Student: The target is an ArsR family transcriptional regulator from Candidatus Altiarchaeales. Its site mixes greasy helix faces with charged groups and loops. How can a nanobody cover the greasy parts without leaving polar groups short of partners?

The target sequence is: MKMTHEKSLLLKFLGDTPQLRIVDFLLAHYRYDYSKKEIAEGAGIAVSTLYKVWGELEDLGIVTPTRAYGNTQLFRINTENPLVKELAKMDIALIEMTAPKEIPAINQE

The starting nanobody is: QVQLQESGGGLVQAGGSLRLSCAASGTDVSNYIMGWYRQAPGKQREWVAGIYMLDVTRYADFVKGRFTISRDNAKNTVFLQMNSLKPEDTAVYYCNRQSRSGPSPNDPWGKGTQVTVSS

Modelled complex:
């Protein structure tokens, strides 16, 4: 099964772990909340893998519950969390270091 | 197909203000890094401002607090508010969308809008 996205600079630089995949997905979509199943799909990990690491994210306050309907709890990234803020700064720094400041001229050498 | 269309340029006297808009289609501006660049005659295109994750904004030193980037996700539009304009700000202004995976030749650019600041 393929949930291929080109990896973010954050994953490329810091490593590709289930915890960071979850954080990377939620950071990119910080305005929205999702079920755990949706988070696992978006992060490109199995739901069973998500369950194994979810407690760490909750204990550190990185994810926060939002809405519930029926038996489904939704979550989003906690943008006030100090670690989330530092990861966002690192993400931005990586993007700035690699962003095109200029468009190459055609046939210029 | 992702398309970016800039508007709001024009002729303005030094000290004046303009608000540039970048309307996007085929993409959701809230999920990407959006930026403004400018190119003056005879110069390379240079970065002006960017809006990143968590709506963090960054600016080139030469704007010195005169410009503000923002976005309206409901309108799928990015803005550049330009205040205290100087003749040196005369350029074609372009918007750009970049993924968090780094730069790609396929990253979309707008066609640009001319800003001319007279003394």
């Amino acid at each position: 099964m393929k949930m291929t996205h080109e990896k973010s600079l954050l994953l490329k630089f810091l490593g590709d772990t289930p915890q960071l995949r979850i954080v990377d997905f939620l950071l990119a979509h910080y305005r929205y909340d999702y079920s755990k199943k949706e988070i696992a799909e978006g992060a490109g990990i199995a739901v069973s893998t998500l369950y194994k690491v979810w407690g760490e994210l909750e204990d550190l306050g990185i994810v926060t519950p939002t809405r519930a309907y029926g038996n489904t709890q939704l979550f989003r990234i906690n943008t006030e969390n100090p670690l989330v803020k530092e990861l966002a700064k690192m993400d931005i720094a990586l993007i700035e270091m690699t962003a095109p400041k200029e468009i190459p001229a055609i046939n210029q050498e | 197909q992702v398309q970016l269309q800039e508007s709001g340029g024009g002729l303005v006297q030094a000290g004046g203000s303009l608000r540039l808009s970048c309307a996007a289609s085929g993409t959701d501006v809230s999920n990407y890094i959006m930026g403004w660049y400018r190119q003056a005659p005879g110069k390379q295109r240079e970065w002006v401002a960017g809006i990143y994750m968590l709506d963090v904004t960054r600016y080139a030193d030469f704007v010195k607090g005169r410009f503000t980037i923002s976005r309206d996700n409901a309108k799928n539009t990015v803005f550049l508010q330009m205040n205290s304009l100087k003749p040196e700000d005369t350029a074609v202004y372009y918007c750009n969308r970049q993924s968090r995976s780094g730069p790609s030749p396929n990253d979309p650019w707008g066609k640009g809008t001319q800003v001319t600041v007279s003394s």

Tutor: Follow each side chain and its neighbours, numbered sequentially along each chain rather than by an antibody scheme. All structures and binding outcomes here are computed predictions, with nothing measured.

Student: The first step is G102N in the binder's CDR3, where glycine grazes target Leu9 and Thr98. What happens?

Tutor: The modelled interaction gets weaker, so glycine stays. Asparagine only brushes target Leu9 and Lys12, while binder Ser101 loses its hydrogen bonds to the target. Glycine may permit the loop shape those bonds need.

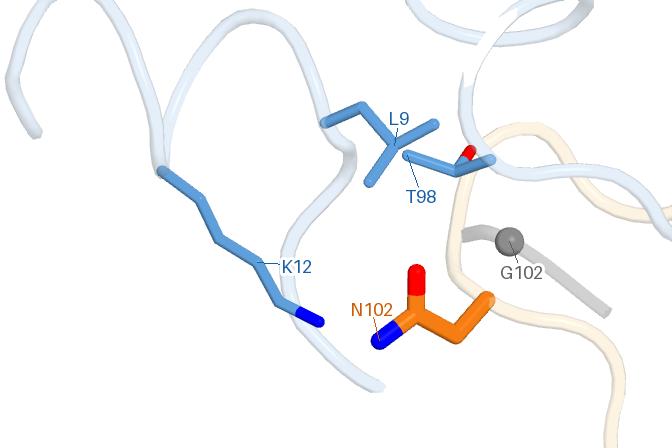
G102N, with the old residue gray, the new one orange, and target Leu9, Lys12 and Thr98 blue. Dashes in these pictures mark polar contacts in a single prediction; the text goes by what most predictions agree on, which may be fewer bonds.

Student: What about D55Q in CDR2? The aspartate hydrogen-bonds to target Tyr30 and forms a salt bridge with Arg31.

Tutor: Predicted strength is about the same, and the replacement is not kept. Glutamine barely reaches target Tyr30, so those polar links may be worth little, perhaps because water competes for them.

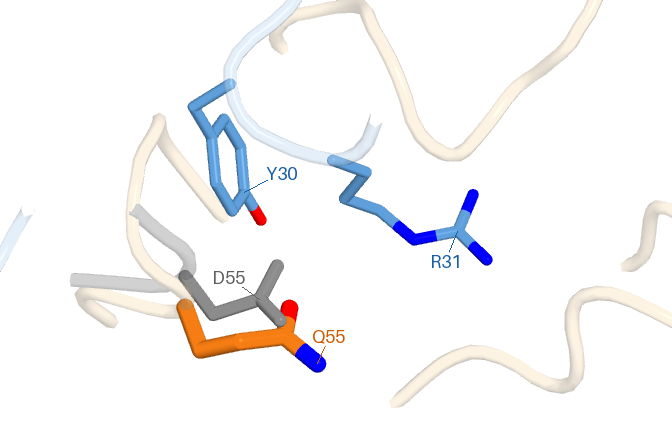
D55Q beside target Tyr30 and Arg31.

Student: Suppose D55F replaces that aspartate, together with N31W in CDR1, where asparagine rests on target His29?

Tutor: The pair weakens the modelled interaction and is dropped. Tryptophan lies against target His29 and Tyr32, and phenylalanine against Tyr30. The new packing may not repay the lost polar character, but neither replacement can be singled out.

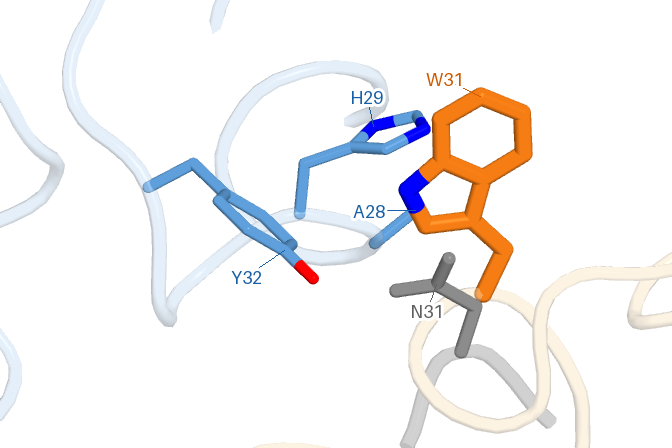
N31W with target Ala28, His29 and Tyr32.

Student: And S101R? This CDR3 serine hydrogen-bonds to the backbone of target Glu6 and Lys7, and through its own backbone to Lys12.

Tutor: Binding is predicted to be weaker, so serine remains. Of those bonds, arginine keeps only the one to target Glu6. Its long side chain probably fits poorly against this loop.

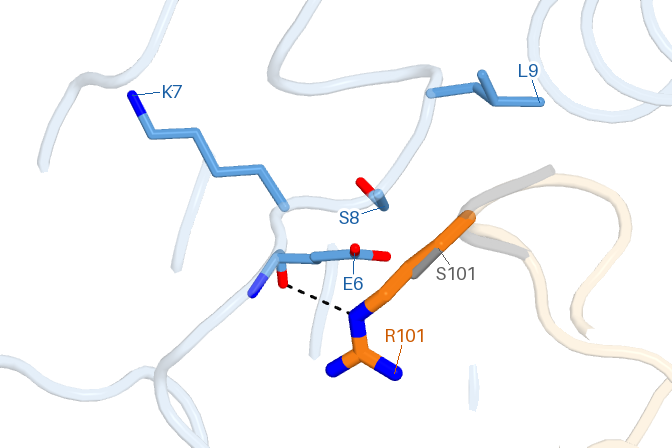
S101R alongside target Glu6, Lys7, Ser8 and Leu9.

Student: Nearby, binder Pro103 sits against target Thr98 and Pro100. What does P103Y do?

Tutor: The modelled interaction gets stronger, making this the best design so far. Tyrosine packs against target Pro100 and Ile103, and binder Arg45 gains a hydrogen bond to the backbone of target Pro104. The broad ring plausibly suits this nonpolar stretch.

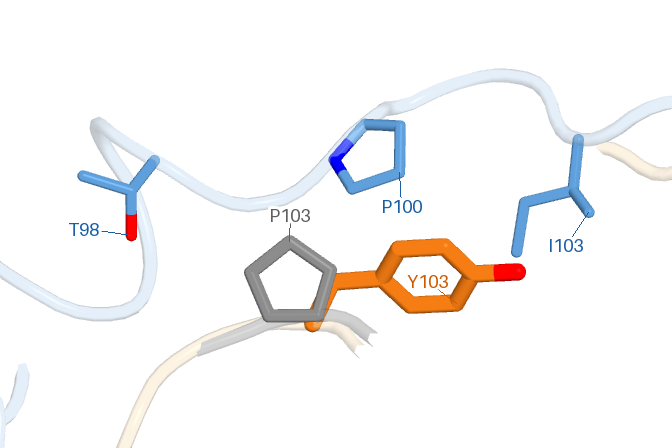
P103Y near target Thr98, Pro100 and Ile103.

Student: Building on that, what about Y52H in CDR2? The tyrosine lies on target Ile92, Ile95 and Glu96.

Tutor: It strengthens the modelled interaction and is carried forward. The nanobody shifts, with histidine nestling among target Leu27, Ala88, Asp91 and Ile92 and hydrogen-bonding to Asp91. Binder Ser30 and Asn31 also gain bonds to target Arg31. A compact polar ring seems suited to a carboxylate with greasy surroundings, since it can cover the surface while offering a hydrogen bond.

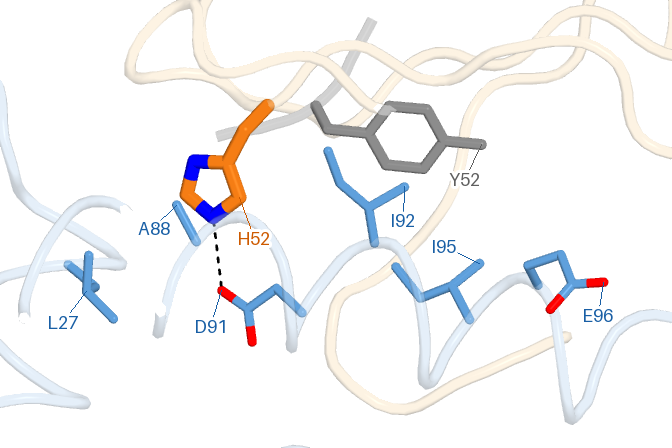
Y52H among target Leu27, Ala88, Asp91, Ile92, Ile95 and Glu96.

Student: The next step pairs L54F with S104P. The CDR2 leucine touches target Leu27, Tyr30 and Thr79, while the CDR3 serine has no lasting contact.

Tutor: The modelled interaction holds level, and neither is kept. Phenylalanine adds target Val84 and Ala88 to those contacts, and proline finds no steady partner. Binder Ser30 and Arg45 lose backbone hydrogen bonds, which may offset the extra packing.

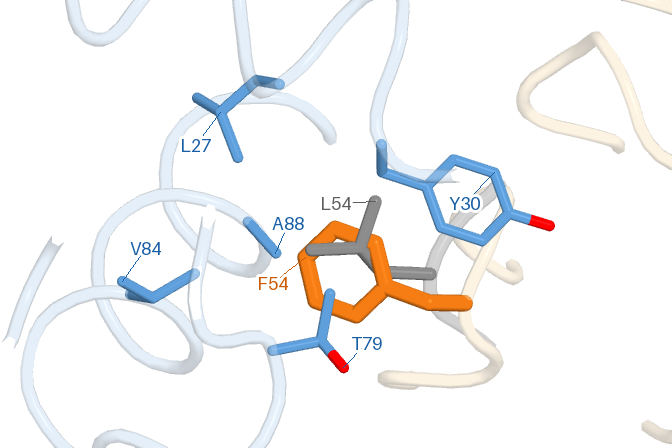
L54F with target Leu27, Tyr30, Thr79, Val84 and Ala88.

Student: What of H52I with R100S? The histidine bonds to target Asp91. The CDR3 arginine forms salt bridges with target Asp24 and Asp91, touches Ser8 and pairs backbones with Leu9.

Tutor: The modelled interaction becomes far weaker, and both are discarded. Isoleucine touches target Ala88 and Ile92, while serine retains just the backbone bond. Target Asp91 loses both polar partners, a plausible cause, though this step cannot divide the blame.

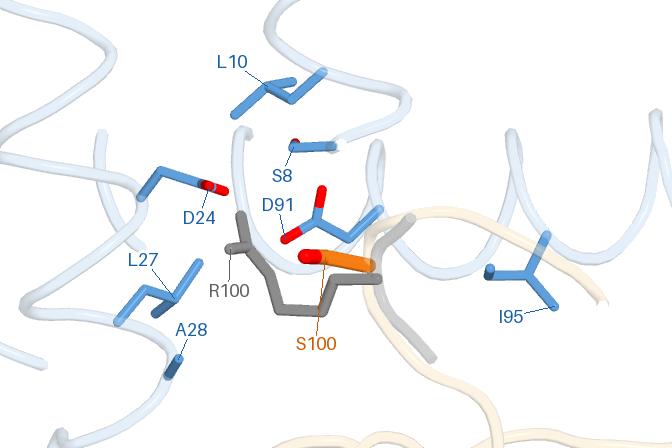
R100S with target residues including Ser8, Asp24 and Asp91.

Student: How does V56A fare? That CDR2 valine leans on target Lys85, Ala88 and Lys89.

Tutor: Predicted binding hardly changes, and valine stays. Alanine still reaches target Ala88 and Lys89, suggesting that the Lys85 contact matters little.

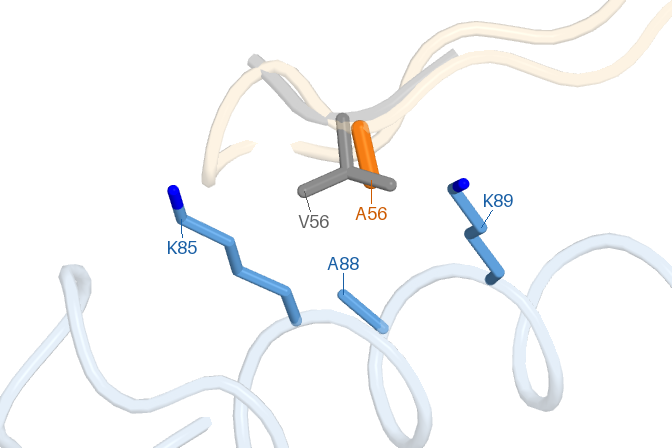
V56A beside target Lys85, Ala88 and Lys89.

Student: And L54A, at the leucine that meets target Leu27, Tyr30 and Thr79?

Tutor: Here the modelled interaction weakens, so leucine is retained. Alanine only skims those residues, and binder Ser30 loses its backbone bond to target Tyr30. Reduced coverage of the patch may contribute.

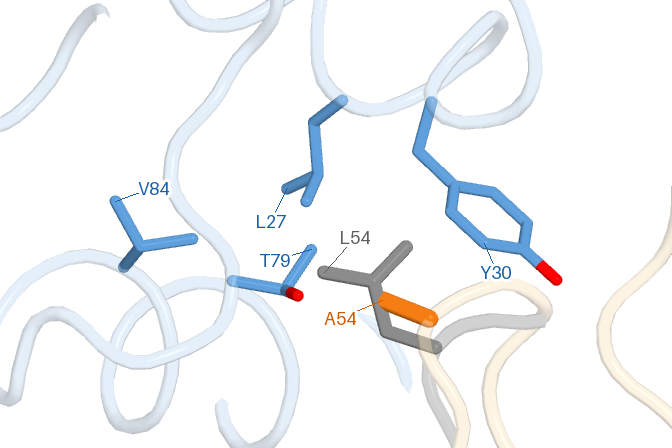
L54A facing target Leu27, Tyr30, Thr79 and Val84.

Student: What if L54P replaces that leucine while R100S replaces the arginine bridging target Asp24 and Asp91?

Tutor: The modelled interaction is about as strong as before, and the pair is not adopted. Proline contacts target Tyr30, and serine keeps the backbone bond to Leu9. Binder Met53 now covers target Leu27 and Thr79, perhaps standing in for leucine. The salt bridges appear dispensable here, with binder His52 still present.

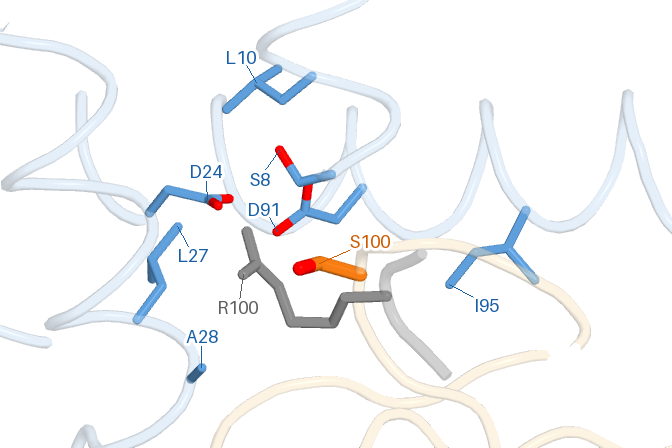
R100S near target Ser8, Asp24, Leu27 and Asp91.

Student: Binder Asn106 in CDR3 has no regular partner on the target. What does N106V bring?

Tutor: No real change in predicted strength, so it is left out. Valine makes no lasting contact either, which probably explains why.

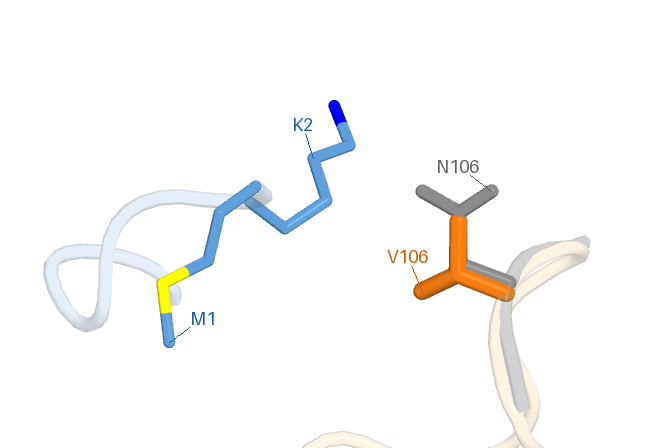
N106V with target Met1 and Lys2.

Student: What about H52F? The histidine sits among target Leu27, Ala88 and Ile92 and bonds to Asp91.

Tutor: That makes the modelled interaction much weaker, and histidine stays. The nanobody moves, phenylalanine settles on target Ile92 and Ile95, and CDR1 loses bonds to target Tyr30 and Arg31. Phenylalanine cannot donate a hydrogen bond, so the link to target Asp91 may help set the whole orientation.

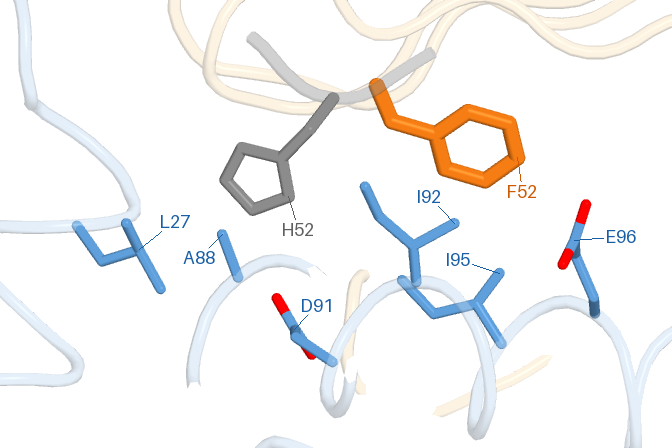
H52F among target Leu27, Ala88, Asp91, Ile92, Ile95 and Glu96.

Student: Next come G50N and L54G, both in CDR2. The glycine brushes target Ile92, and the leucine covers Leu27, Tyr30 and Thr79.

Tutor: Predicted binding falls sharply, so neither survives. The binder shifts, its Asn50 has no stable contact, and its Gly54 scarcely meets target Tyr30. Lost packing and a looser loop could explain it, but the two effects are not separated.

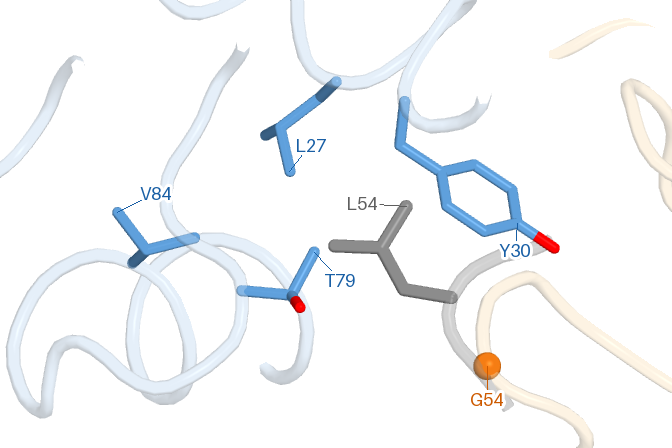
L54G beside target Leu27, Tyr30, Thr79 and Val84.

Student: And T57S with S101G? The CDR2 threonine grazes target Ile92, while the serine touches target Glu6 and bonds to its backbone.

Tutor: The modelled interaction is essentially unchanged, and the best design so far stands. Binder Ser57 brushes target Lys89 and Ile92, and glycine skims the target loop around Glu6. The serine's bond thus looks optional, and arginine's earlier cost there may reflect bulk or charge.

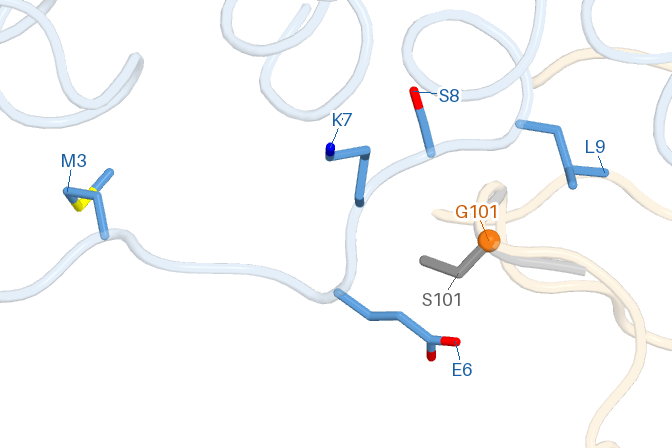
S101G alongside target Met3, Glu6, Lys7, Ser8 and Leu9.

Student: What does N106I do, back at the asparagine without a steady contact?

Tutor: It leaves predicted strength about where it was and is not kept. Isoleucine also finds no partner, although binder Arg100 picks up target Leu27. The position seems to lie outside the working interface.

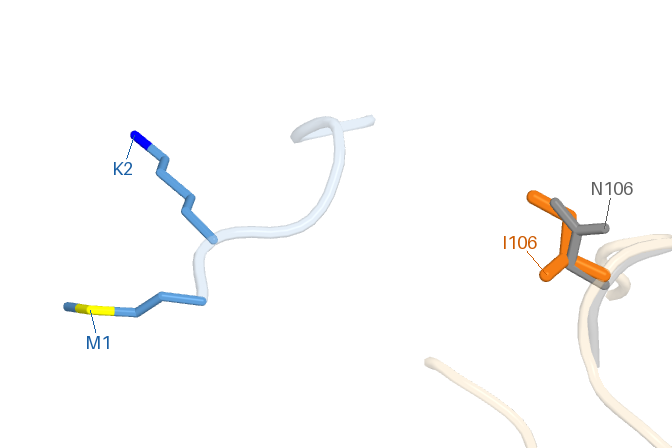
N106I with target Met1 and Lys2.

Student: How about G50L with M53F? The glycine lightly meets target Ile92, and the CDR2 methionine rests on target Tyr30 and bonds to it through the backbone.

Tutor: Together they give a stronger modelled interaction and become the best design so far. Leucine packs against target Ile92 and Ile95, and phenylalanine against Leu27 and Tyr30. Binder Ile33 and Leu54 gain packing too. Burying more greasy surface is the likely benefit, though neither replacement can be credited alone.

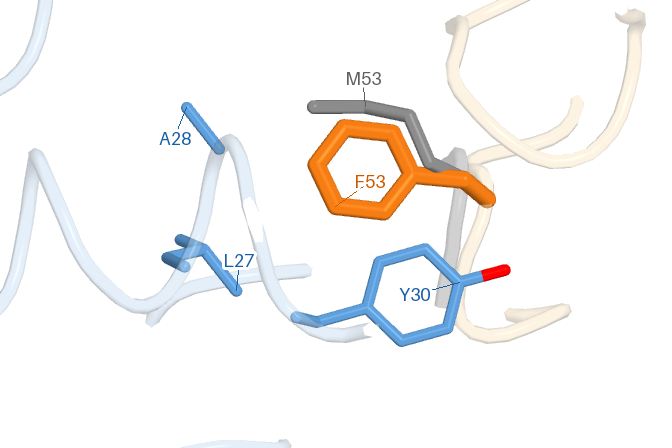
M53F beside target Leu27, Ala28 and Tyr30.

Student: In that design, binder His52 touches target Ala88 and Ile92 and bonds to Asp91. What does H52F do now?

Tutor: The modelled interaction gets far weaker, so histidine is kept. Phenylalanine again lies on target Ile92 and Ile95, the nanobody shifts, and CDR1 loses links to target Tyr30 and Arg31. The added packing nearby apparently cannot substitute for histidine.

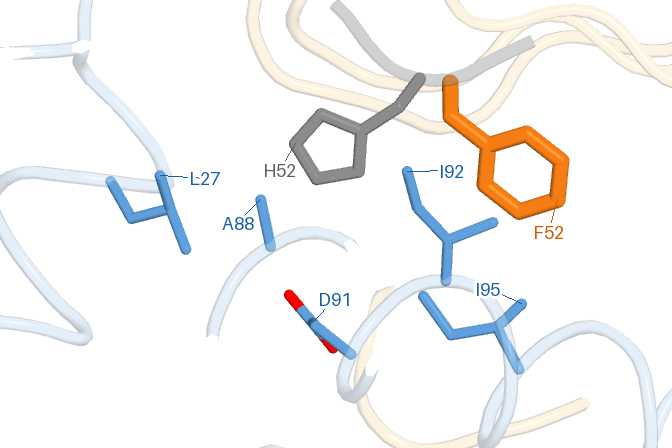
H52F with target Leu27, Ala88, Asp91, Ile92 and Ile95.

Student: Which design is best overall?

Tutor: The one carrying G50L, Y52H, M53F and P103Y. Its modelled interaction is far stronger than the starting design's, and its interface is predicted with confidence.

Its sequence is: QVQLQESGGGLVQAGGSLRLSCAASGTDVSNYIMGWYRQAPGKQREWVALIHFLDVTRYADFVKGRFTISRDNAKNTVFLQMNSLKPEDTAVYYCNRQSRSGYSPNDPWGKGTQVTVSS

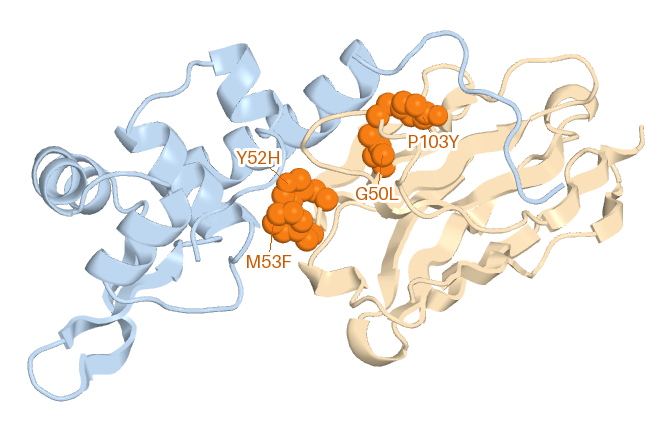
The final complex, with the target pale blue, the binder pale orange, and the side chains changed from the start as orange spheres.

Student: So what does this target want from a binder?

Tutor: The predictions favor histidine at binder position 52, bonded to target Asp91, with hydrophobic side chains around it. Binder Leu50 and Phe53, favored as a pair, cover target Ile92, Ile95, Leu27 and Tyr30. Leucine or phenylalanine serves at binder position 54, and tyrosine at 103 suits target Pro100. Binder Arg100 bridges target Asp24 and Asp91, but is not shown to be essential.

Binder positions 55, 56, 57, 104 and 106 tolerate some change without predicted gain. Avoid phenylalanine at 52 above all, and also alanine at 54, arginine at 101 and asparagine at 102, along with the pairs N31W with D55F, H52I with R100S, and G50N with L54G. The favored pattern covers the greasy helix surfaces while giving the aspartate among them a polar partner.